Tuning a nanobody against a carboxypeptidase regulatory-like domain

The starting design is a nanobody that sits across several strands and loops of a carboxypeptidase regulatory-like domain-containing protein from Planctomycetaceae. All structures and binding effects described here are computed, not measured.

Target sequence: MSIRREILLWSTVLLLPLAVGCGGTSDQPELGEVTGVVTLDGEPLADARVVFSPVEGGQSSEATTDAQGKYALVYRGEQMGAKIGEHKVFVSTFEEAVLDDFGKPTGGREELVPEQYNRSSTLTVEVKPGDNEIPLDLNS

Starting nanobody: EVQLQASGGGLVQAGGSLRLSCAASRSNIALYRFGWYRQAPGKQRELVASITSFGRTKYPDSVKGRFAISRDNAENTVYLQMNSLKPEDTAVYYCNTGAYWSPEFWGQGTQVTVSS

The predicted pose of the binder on its target:
Amino acid sequence: MSIRREILLWSTVLLLPLAVGCGGTSDQPELGEVTGVVTLDGEPLADARVVFSPVEGGQSSEATTDAQGKYALVYRGEQMGAKIGEHKVFVSTFEEAVLDDFGKPTGGREELVPEQYNRSSTLTVEVKPGDNEIPLDLNS
Amino acid sequence: EVQLQASGGGLVQAGGSLRLSCAASRSNIALYRFGWYRQAPGKQRELVASITSFGRTKYPDSVKGRFAISRDNAENTVYLQMNSLKPEDTAVYYCNTGAYWSPEFWGQGTQVTVSS
Repeated sequence: MSIRREILLWSTVLLLPLAVGCGGTSDQPELGEVTGVVTLDGEPLADARVVFSPVEGGQSSEATTDAQGKYALVYRGEQMGAKIGEHKVFVSTFEEAVLDDFGKPTGGREELVPEQYNRSSTLTVEVKPGDNEIPLDLNS
Repeated sequence: EVQLQASGGGLVQAGGSLRLSCAASRSNIALYRFGWYRQAPGKQRELVASITSFGRTKYPDSVKGRFAISRDNAENTVYLQMNSLKPEDTAVYYCNTGAYWSPEFWGQGTQVTVSS
């Protein structure tokens, strides 16, 4: 008589675990979606690499800005966003030249962003649950 | 400062494959270029693969088509896939990294030995 009720209670409790672990998100930290626009001296900065590195450590998120300076962070693979919490932010346009067979550099892109936003970055932002629109207004 | 740990070397028969890993710590690698180099006893160290921060790769003719460098910024690691290995690929393999604003950093080597 009580066995059926206890089985039903177990089924109800078992349904709670269904809110835990969907496929590729079982090992992932909680992420906030992050988008924004990067400007340098008021002008959209295209083709810039943007990196959000968690202050507490762990995996960073990155993006490359489009022609209008817009970015959307990728955490891993197709997972968008960044870990919840405080991040140090890096922005750079630099791309190293590659040496050809004769030792001469080919390709490459010069750095347009002051080092205070990359190598010596002091720029920090907080990523909150849900959607974050975080403009990066850089000055040379 | 970036710290690099190269691994994945070993003994393999000619025609075999190995995958080397270069794990970075104390910085993420998103803005860094990487290179794989090798040095056989009595030889000069030579570049065998390079990859820019945007993923552009380059190889010398001696390994082109057999070696592939890749990067996984999320795992903070760079790889060298070596296929169709030959005895002349026997060497100590090193990874290095650098950026416009930083000096070069080198990993310790990993031995690759290809038996005929």

Residues are numbered sequentially along each chain, without an antibody numbering scheme. In CDR1, the binder's first binding loop, Ala30 and Leu31 cover the target's Arg49, Val51, Phe90 and Ser92. In CDR2, Thr52, Phe54 and Arg56 gather around target Glu95. In CDR3, Tyr100 and Trp101 lie against the target's Phe94, Glu111 and Arg119.

The first candidate is S27D, in CDR1. Set against the starting design, it is predicted to bind tighter. Binder Ser27 has no steady partner, whereas Asp27 makes a backbone hydrogen bond to target Ser60, and binder Lys64 gains a salt bridge to target Asp101. Neither involves the new acidic group, so the benefit may come from a shift in seating. S27D is carried forward as the running best.

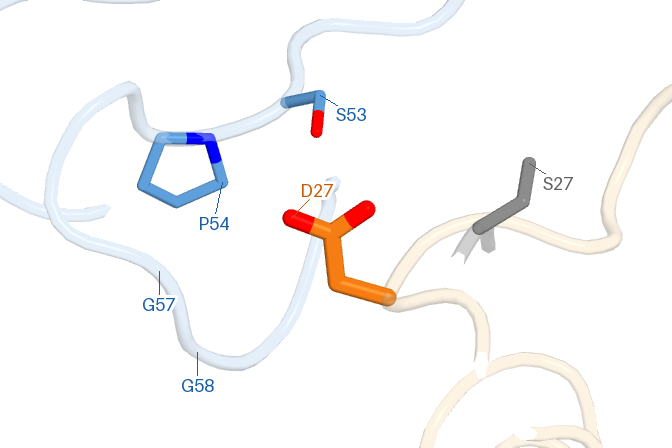
S27D near target Ser53, Pro54, Gly57 and Gly58, with the old binder laid onto the new pose, the old side chain gray, the new one orange and target residues blue. Here and below, any dashes link polar atoms that lie close in one sampled model; only those that persist from model to model count as bonds in the text.

Next comes W101I, in CDR3. Binding-wise, this variant is predicted to be impaired. Isoleucine keeps the backbone hydrogen bond to target Arg119 but loses the tryptophan's packing against Asn118 and Arg119, probably because it cannot cover as much of that loop. Binder Leu31 gains contact with target Phe90, but the mutation is dropped.

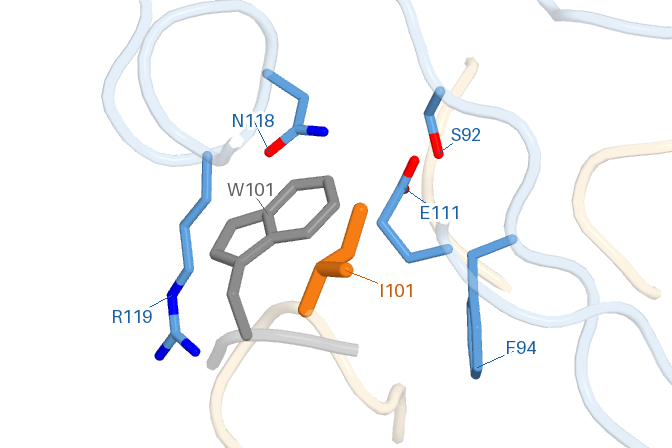
W101I with target Phe94, Asn118 and Arg119.

In the presence of T52S, in CDR2, modelled binding appears essentially unaffected. Serine keeps the hydroxyl and still hydrogen-bonds to target Glu95, though it no longer touches Glu96. Binder Arg33 gains a salt bridge to that Glu96, while binder Lys58 loses a hydrogen bond to the backbone of target Leu99. These changes may cancel, and Thr52 stays.

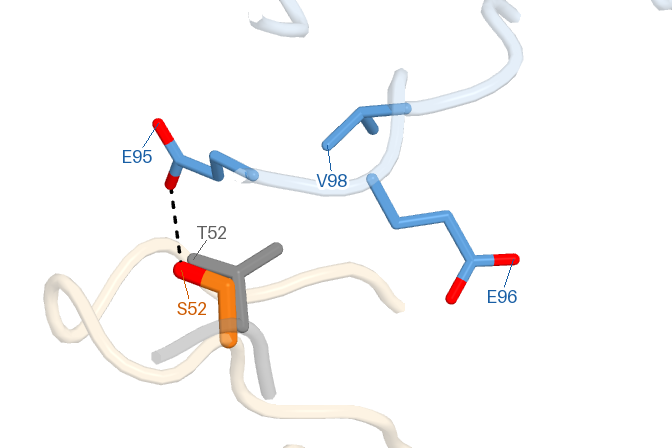
T52S beside target Glu95, Glu96 and Val98.

Y32E/F54D leaves the binder's predicted hold far looser than that of the running best. No reliable pose emerges, so only the old contacts offer clues. Binder Tyr32 has no steady partner, but Phe54 rests against target Arg49 and Glu95. Replacing that ring with an acid beside a glutamate is plausibly costly, although the two mutations cannot be separated. Both are discarded.

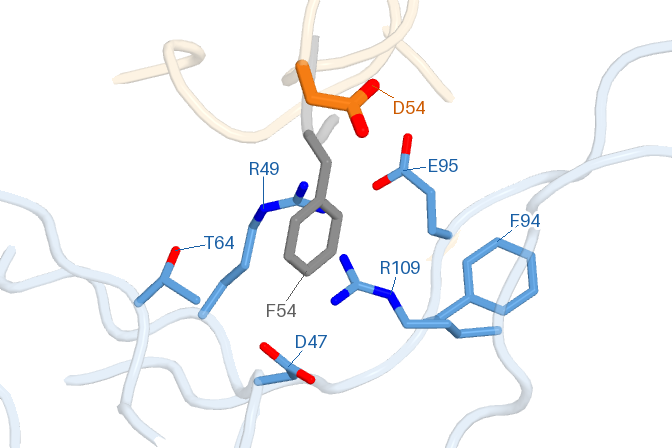
F54D with target Asp47, Arg49, Glu95 and Arg109.

In the modelled complex, N28F/Y100F binds more favorably than the running best. Binder Asn28 only grazes the target, while Phe28 settles onto its Val51, Ser53 and Phe90, a largely nonpolar patch suited to an aromatic ring. Binder Phe100 keeps the tyrosine's contacts with target Phe94 and Glu111. The new packing is suggestive, but this candidate alone cannot assign credit. Both mutations join the running best.

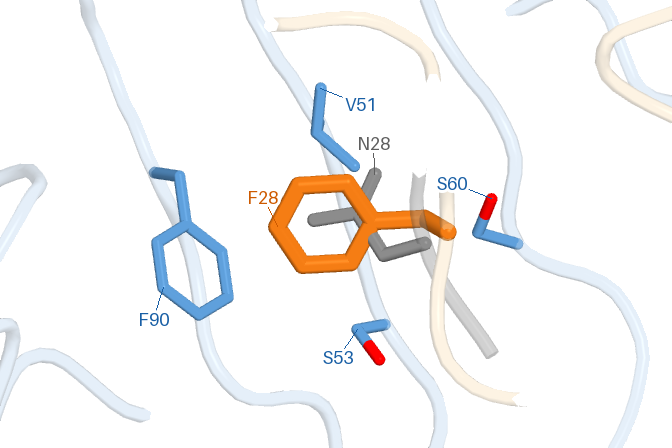
N28F with target Val51, Ser53, Ser60 and Phe90.

Once F28K/R33K is introduced into CDR1, the computed interaction weakens sharply. Lys28 touches target Phe90 but gives up Val51 and Ser53, while Lys33 adds a salt bridge to target Glu96. Nearby, binder Ala30 loses its backbone hydrogen bond to target Arg49, and binder Leu31 leaves target Ser92. A charge on the nonpolar patch may cost more than the bridge returns. Neither mutation is kept.

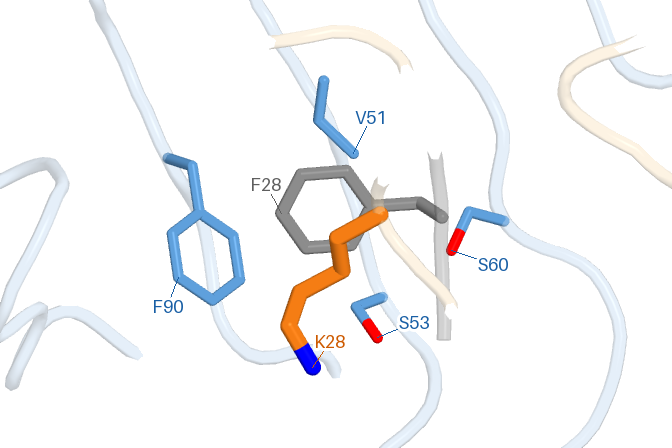
F28K with target Val51, Ser53, Ser60 and Phe90.

So how does K58Y, in CDR2, compare with the running best? It is predicted to bind tighter. The lysine hydrogen-bonds to the backbone of target Leu99, touches Asp100 and forms a salt bridge with Asp101. Tyrosine trades all that for packing against Leu99. A close approach of like charges, binder Asp61 and target Asp101, also disappears, as does the bond from binder Ala30 to target Arg49. Nonpolar contact and reduced repulsion may outweigh the lost polar bonds. K58Y is carried forward.

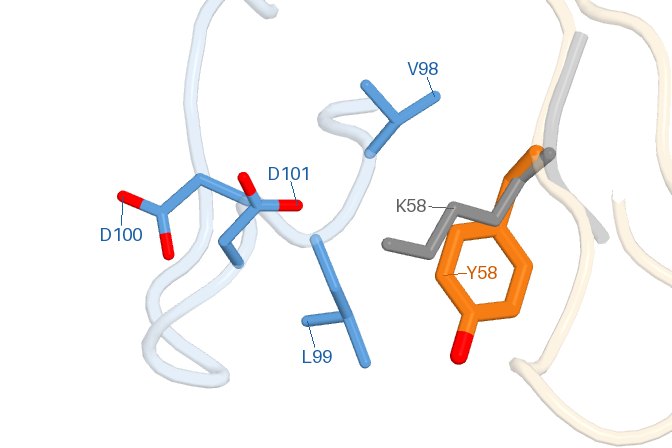
K58Y beside target Val98, Leu99, Asp100 and Asp101.

F28N restores the binder's original asparagine, and predicted binding is impaired. Asn28 merely brushes target Val51 and Ser60, and the ring's packing is gone, although binder Ala30 regains its bond to target Arg49. This reversal isolates position 28 and shows that the phenylalanine contributes in its own right, so it stays.

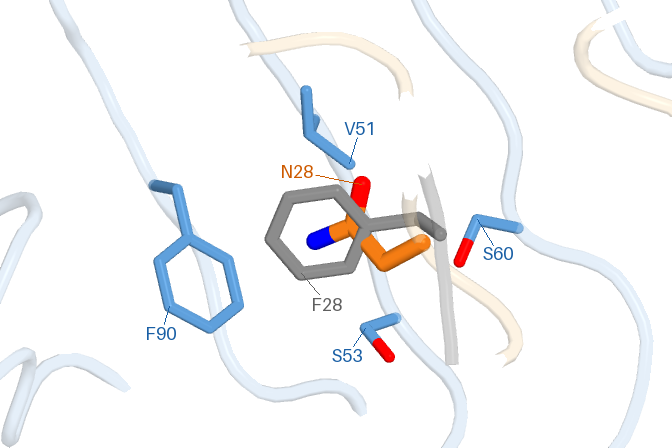
F28N with target Val51, Ser53, Ser60 and Phe90.

With F28Y present, computed binding appears diminished. Tyrosine still covers target Val51 and Phe90 but loses Ser53. Binder Arg56 also loses packing against target Glu95, and binder Ala74 against target Gln59. The added hydroxyl may fit poorly enough to nudge the whole binder. The running best keeps Phe28.

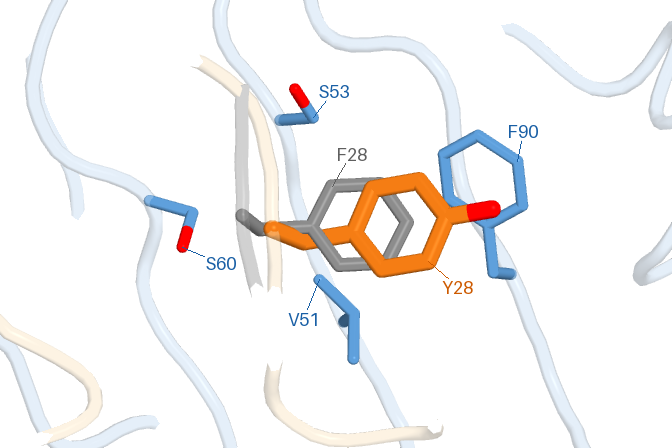
F28Y with target Val51, Ser53, Ser60 and Phe90.

T52S/F100P leaves the modelled grip much looser. Ser52 preserves the contacts with target Glu95, while Pro100 retains target Phe94 but loses Glu111. Elsewhere, binder Phe28 slips off target Ser53 and binder Arg56 loses its bond to the backbone of target Thr106, though binder Asp27 bonds to target Ser60 again. Since T52S alone was about neutral earlier, proline is the likelier cause, being smaller than phenylalanine and restrictive for the loop's backbone. The pair is dropped.

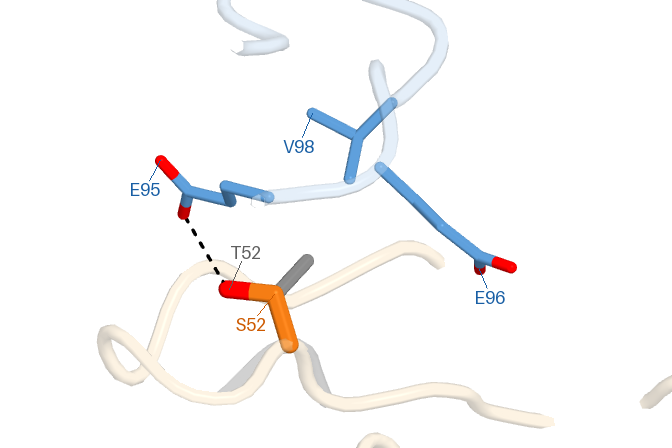
T52S beside target Glu95, Glu96 and Val98.

In the computed complex, F54S binds far less favorably than the running best. Binder Phe54 spans target Asp47, Arg49, Glu95 and Arg109, whereas serine offers only a hydrogen bond to Glu95. Binder Ser53 gains a hydrogen bond to target Arg49, but binder Thr52 loses packing against target Glu95. Charged side chains also have carbon-rich stems, and covering them seems to matter more here than adding polar bonds. Phe54 stays.

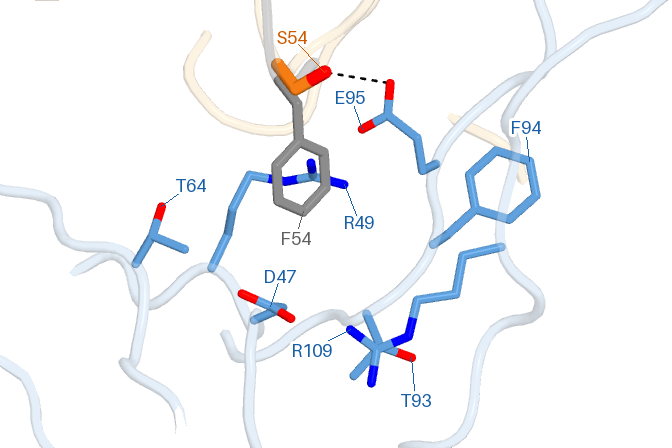
F54S among target Asp47, Arg49, Glu95 and Arg109.

Once S53Y enters CDR2, the predicted interaction weakens greatly, and the binder cannot be placed with confidence. Binder Ser53 bonds through its backbone to target Arg49 and also hydrogen-bonds to the backbone of target Phe94. Such a close fit probably leaves no room for tyrosine, and the mutation is set aside.

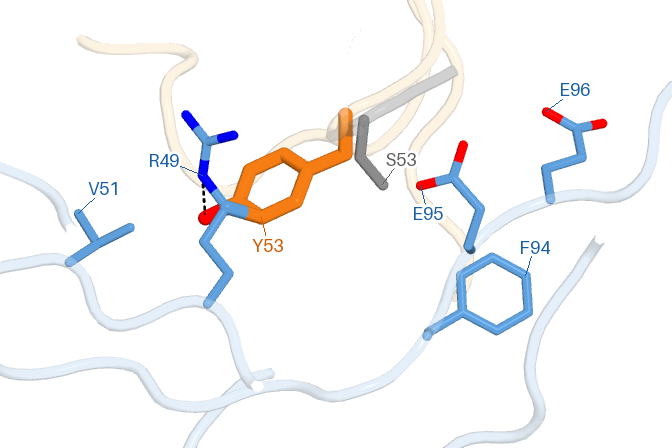
S53Y with target Arg49, Val51, Phe94 and Glu95.

Compared with the running best, A30K, in CDR1, is expected to bind far more weakly. Binder Ala30 lies against target Glu62, which might seem a good partner for lysine, yet no dependable pose results. Crowding, or repulsion from nearby target Arg49, could be responsible. The alanine is retained.

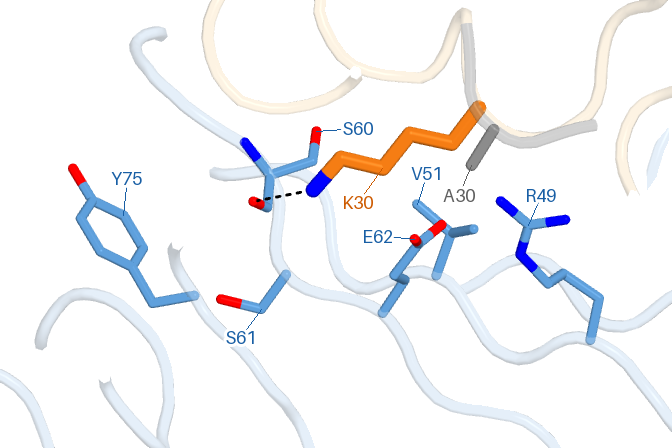
A30K with target Arg49, Val51, Glu62 and Tyr75.

As for G98A, in CDR3, predicted binding is about unchanged. The glycine makes only glancing contact with target Glu96, and alanine finds no steady partner, suggesting that this position contributes little directly. The running best keeps Gly98.

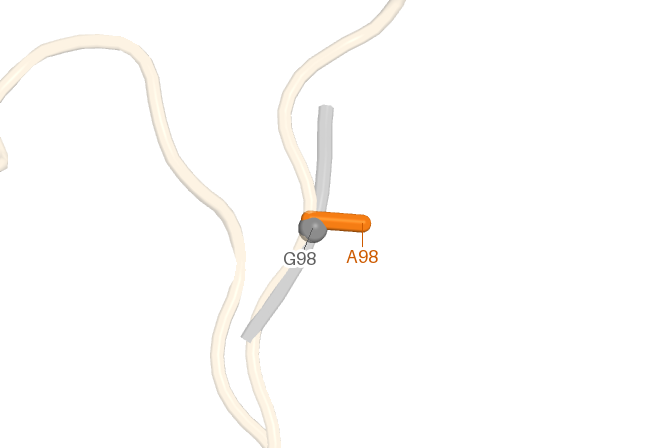
G98A, with no target residue close enough to be drawn.

In the presence of W101A, modelled binding appears diminished. Alanine loses the tryptophan's contacts with target Asn118 and Arg119. Binder Phe100 trades target Glu111 for Arg119, binder Phe54 loses target Asp47, and binder Ala30 recovers its bond to target Arg49. As with isoleucine, the broad ring seems hard to replace, and Trp101 stays.

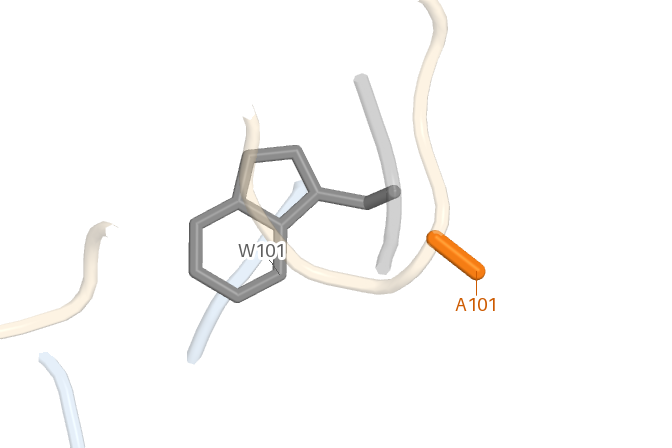
W101A, with the old binder laid onto the new pose and no target residue close enough to be drawn.

F54L/R56H leaves the predicted hold far looser, with no trustworthy pose to inspect. It removes both the binder's Phe54 ring and Arg56, which forms a salt bridge with target Glu95 and a hydrogen bond to the backbone of target Thr106. Leucine lacks a flat face, and histidine is shorter than arginine and mostly neutral, so either could contribute. Neither is kept.

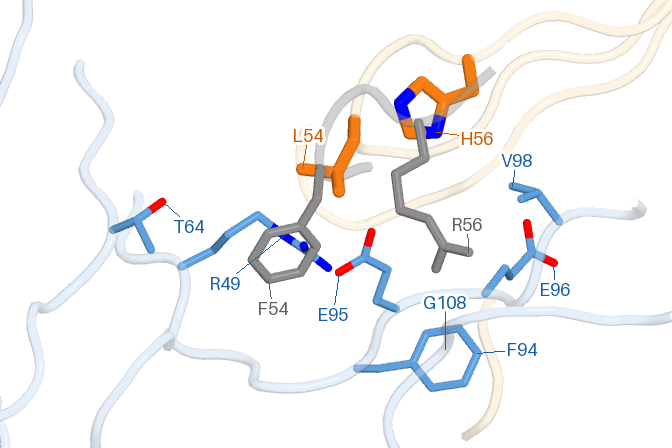
F54L/R56H with target Arg49, Phe94, Glu95 and Glu96.

In the modelled complex, F28Y/F54H binds much less favorably than the running best. Tyr28 retains only target Phe90, and His54 only target Glu95. F28Y is already unfavorable alone, and the larger loss here suggests that a smaller, more polar ring at position 54 adds to the cost. Both mutations are discarded.

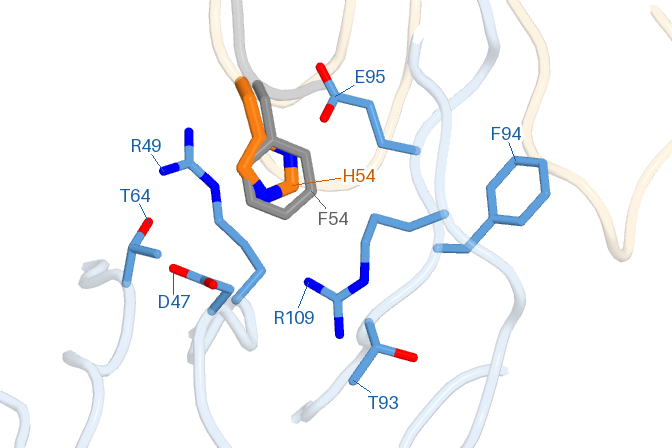
F54H among target Asp47, Arg49, Glu95 and Arg109.

The best design overall is S27D/N28F/K58Y/Y100F. It is predicted to bind far better than the start, and its interface is modelled with confidence.

Final nanobody: EVQLQASGGGLVQAGGSLRLSCAASRDFIALYRFGWYRQAPGKQRELVASITSFGRTYYPDSVKGRFAISRDNAENTVYLQMNSLKPEDTAVYYCNTGAFWSPEFWGQGTQVTVSS

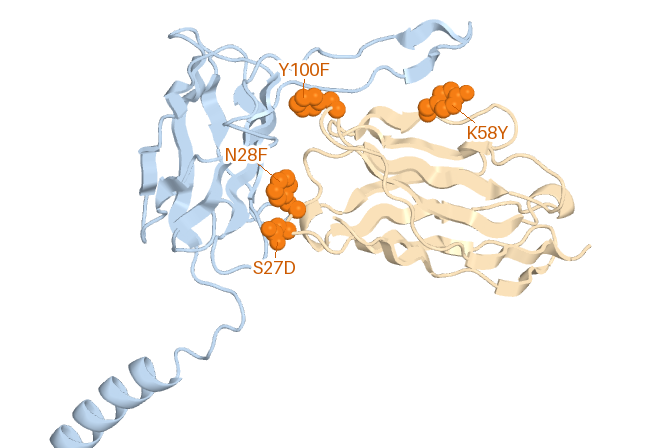
The final complex, with the target pale blue, the binder pale orange and side chains that differ from the start as orange spheres.

Against this target, the predictions favor aromatic side chains across all three binding loops. Binder Phe28 covers the target's Val51 and Phe90 patch, Phe54 lies across the charged cluster around target Arg49 and Glu95, and Tyr58 meets target Leu99. In CDR3, Phe100 rests against target Phe94 and Glu111, and Trp101 against target Asn118 and Arg119.

Around those rings, the favored binder has aspartate at 27, small residues at 30 and 53, and a hydroxyl at 52 that joins Arg56 in holding target Glu95. The predictions argue against bulk at binder positions 30 and 53, smaller or more polar replacements for Phe28 and Phe54, trimming Trp101, and probably proline at 100.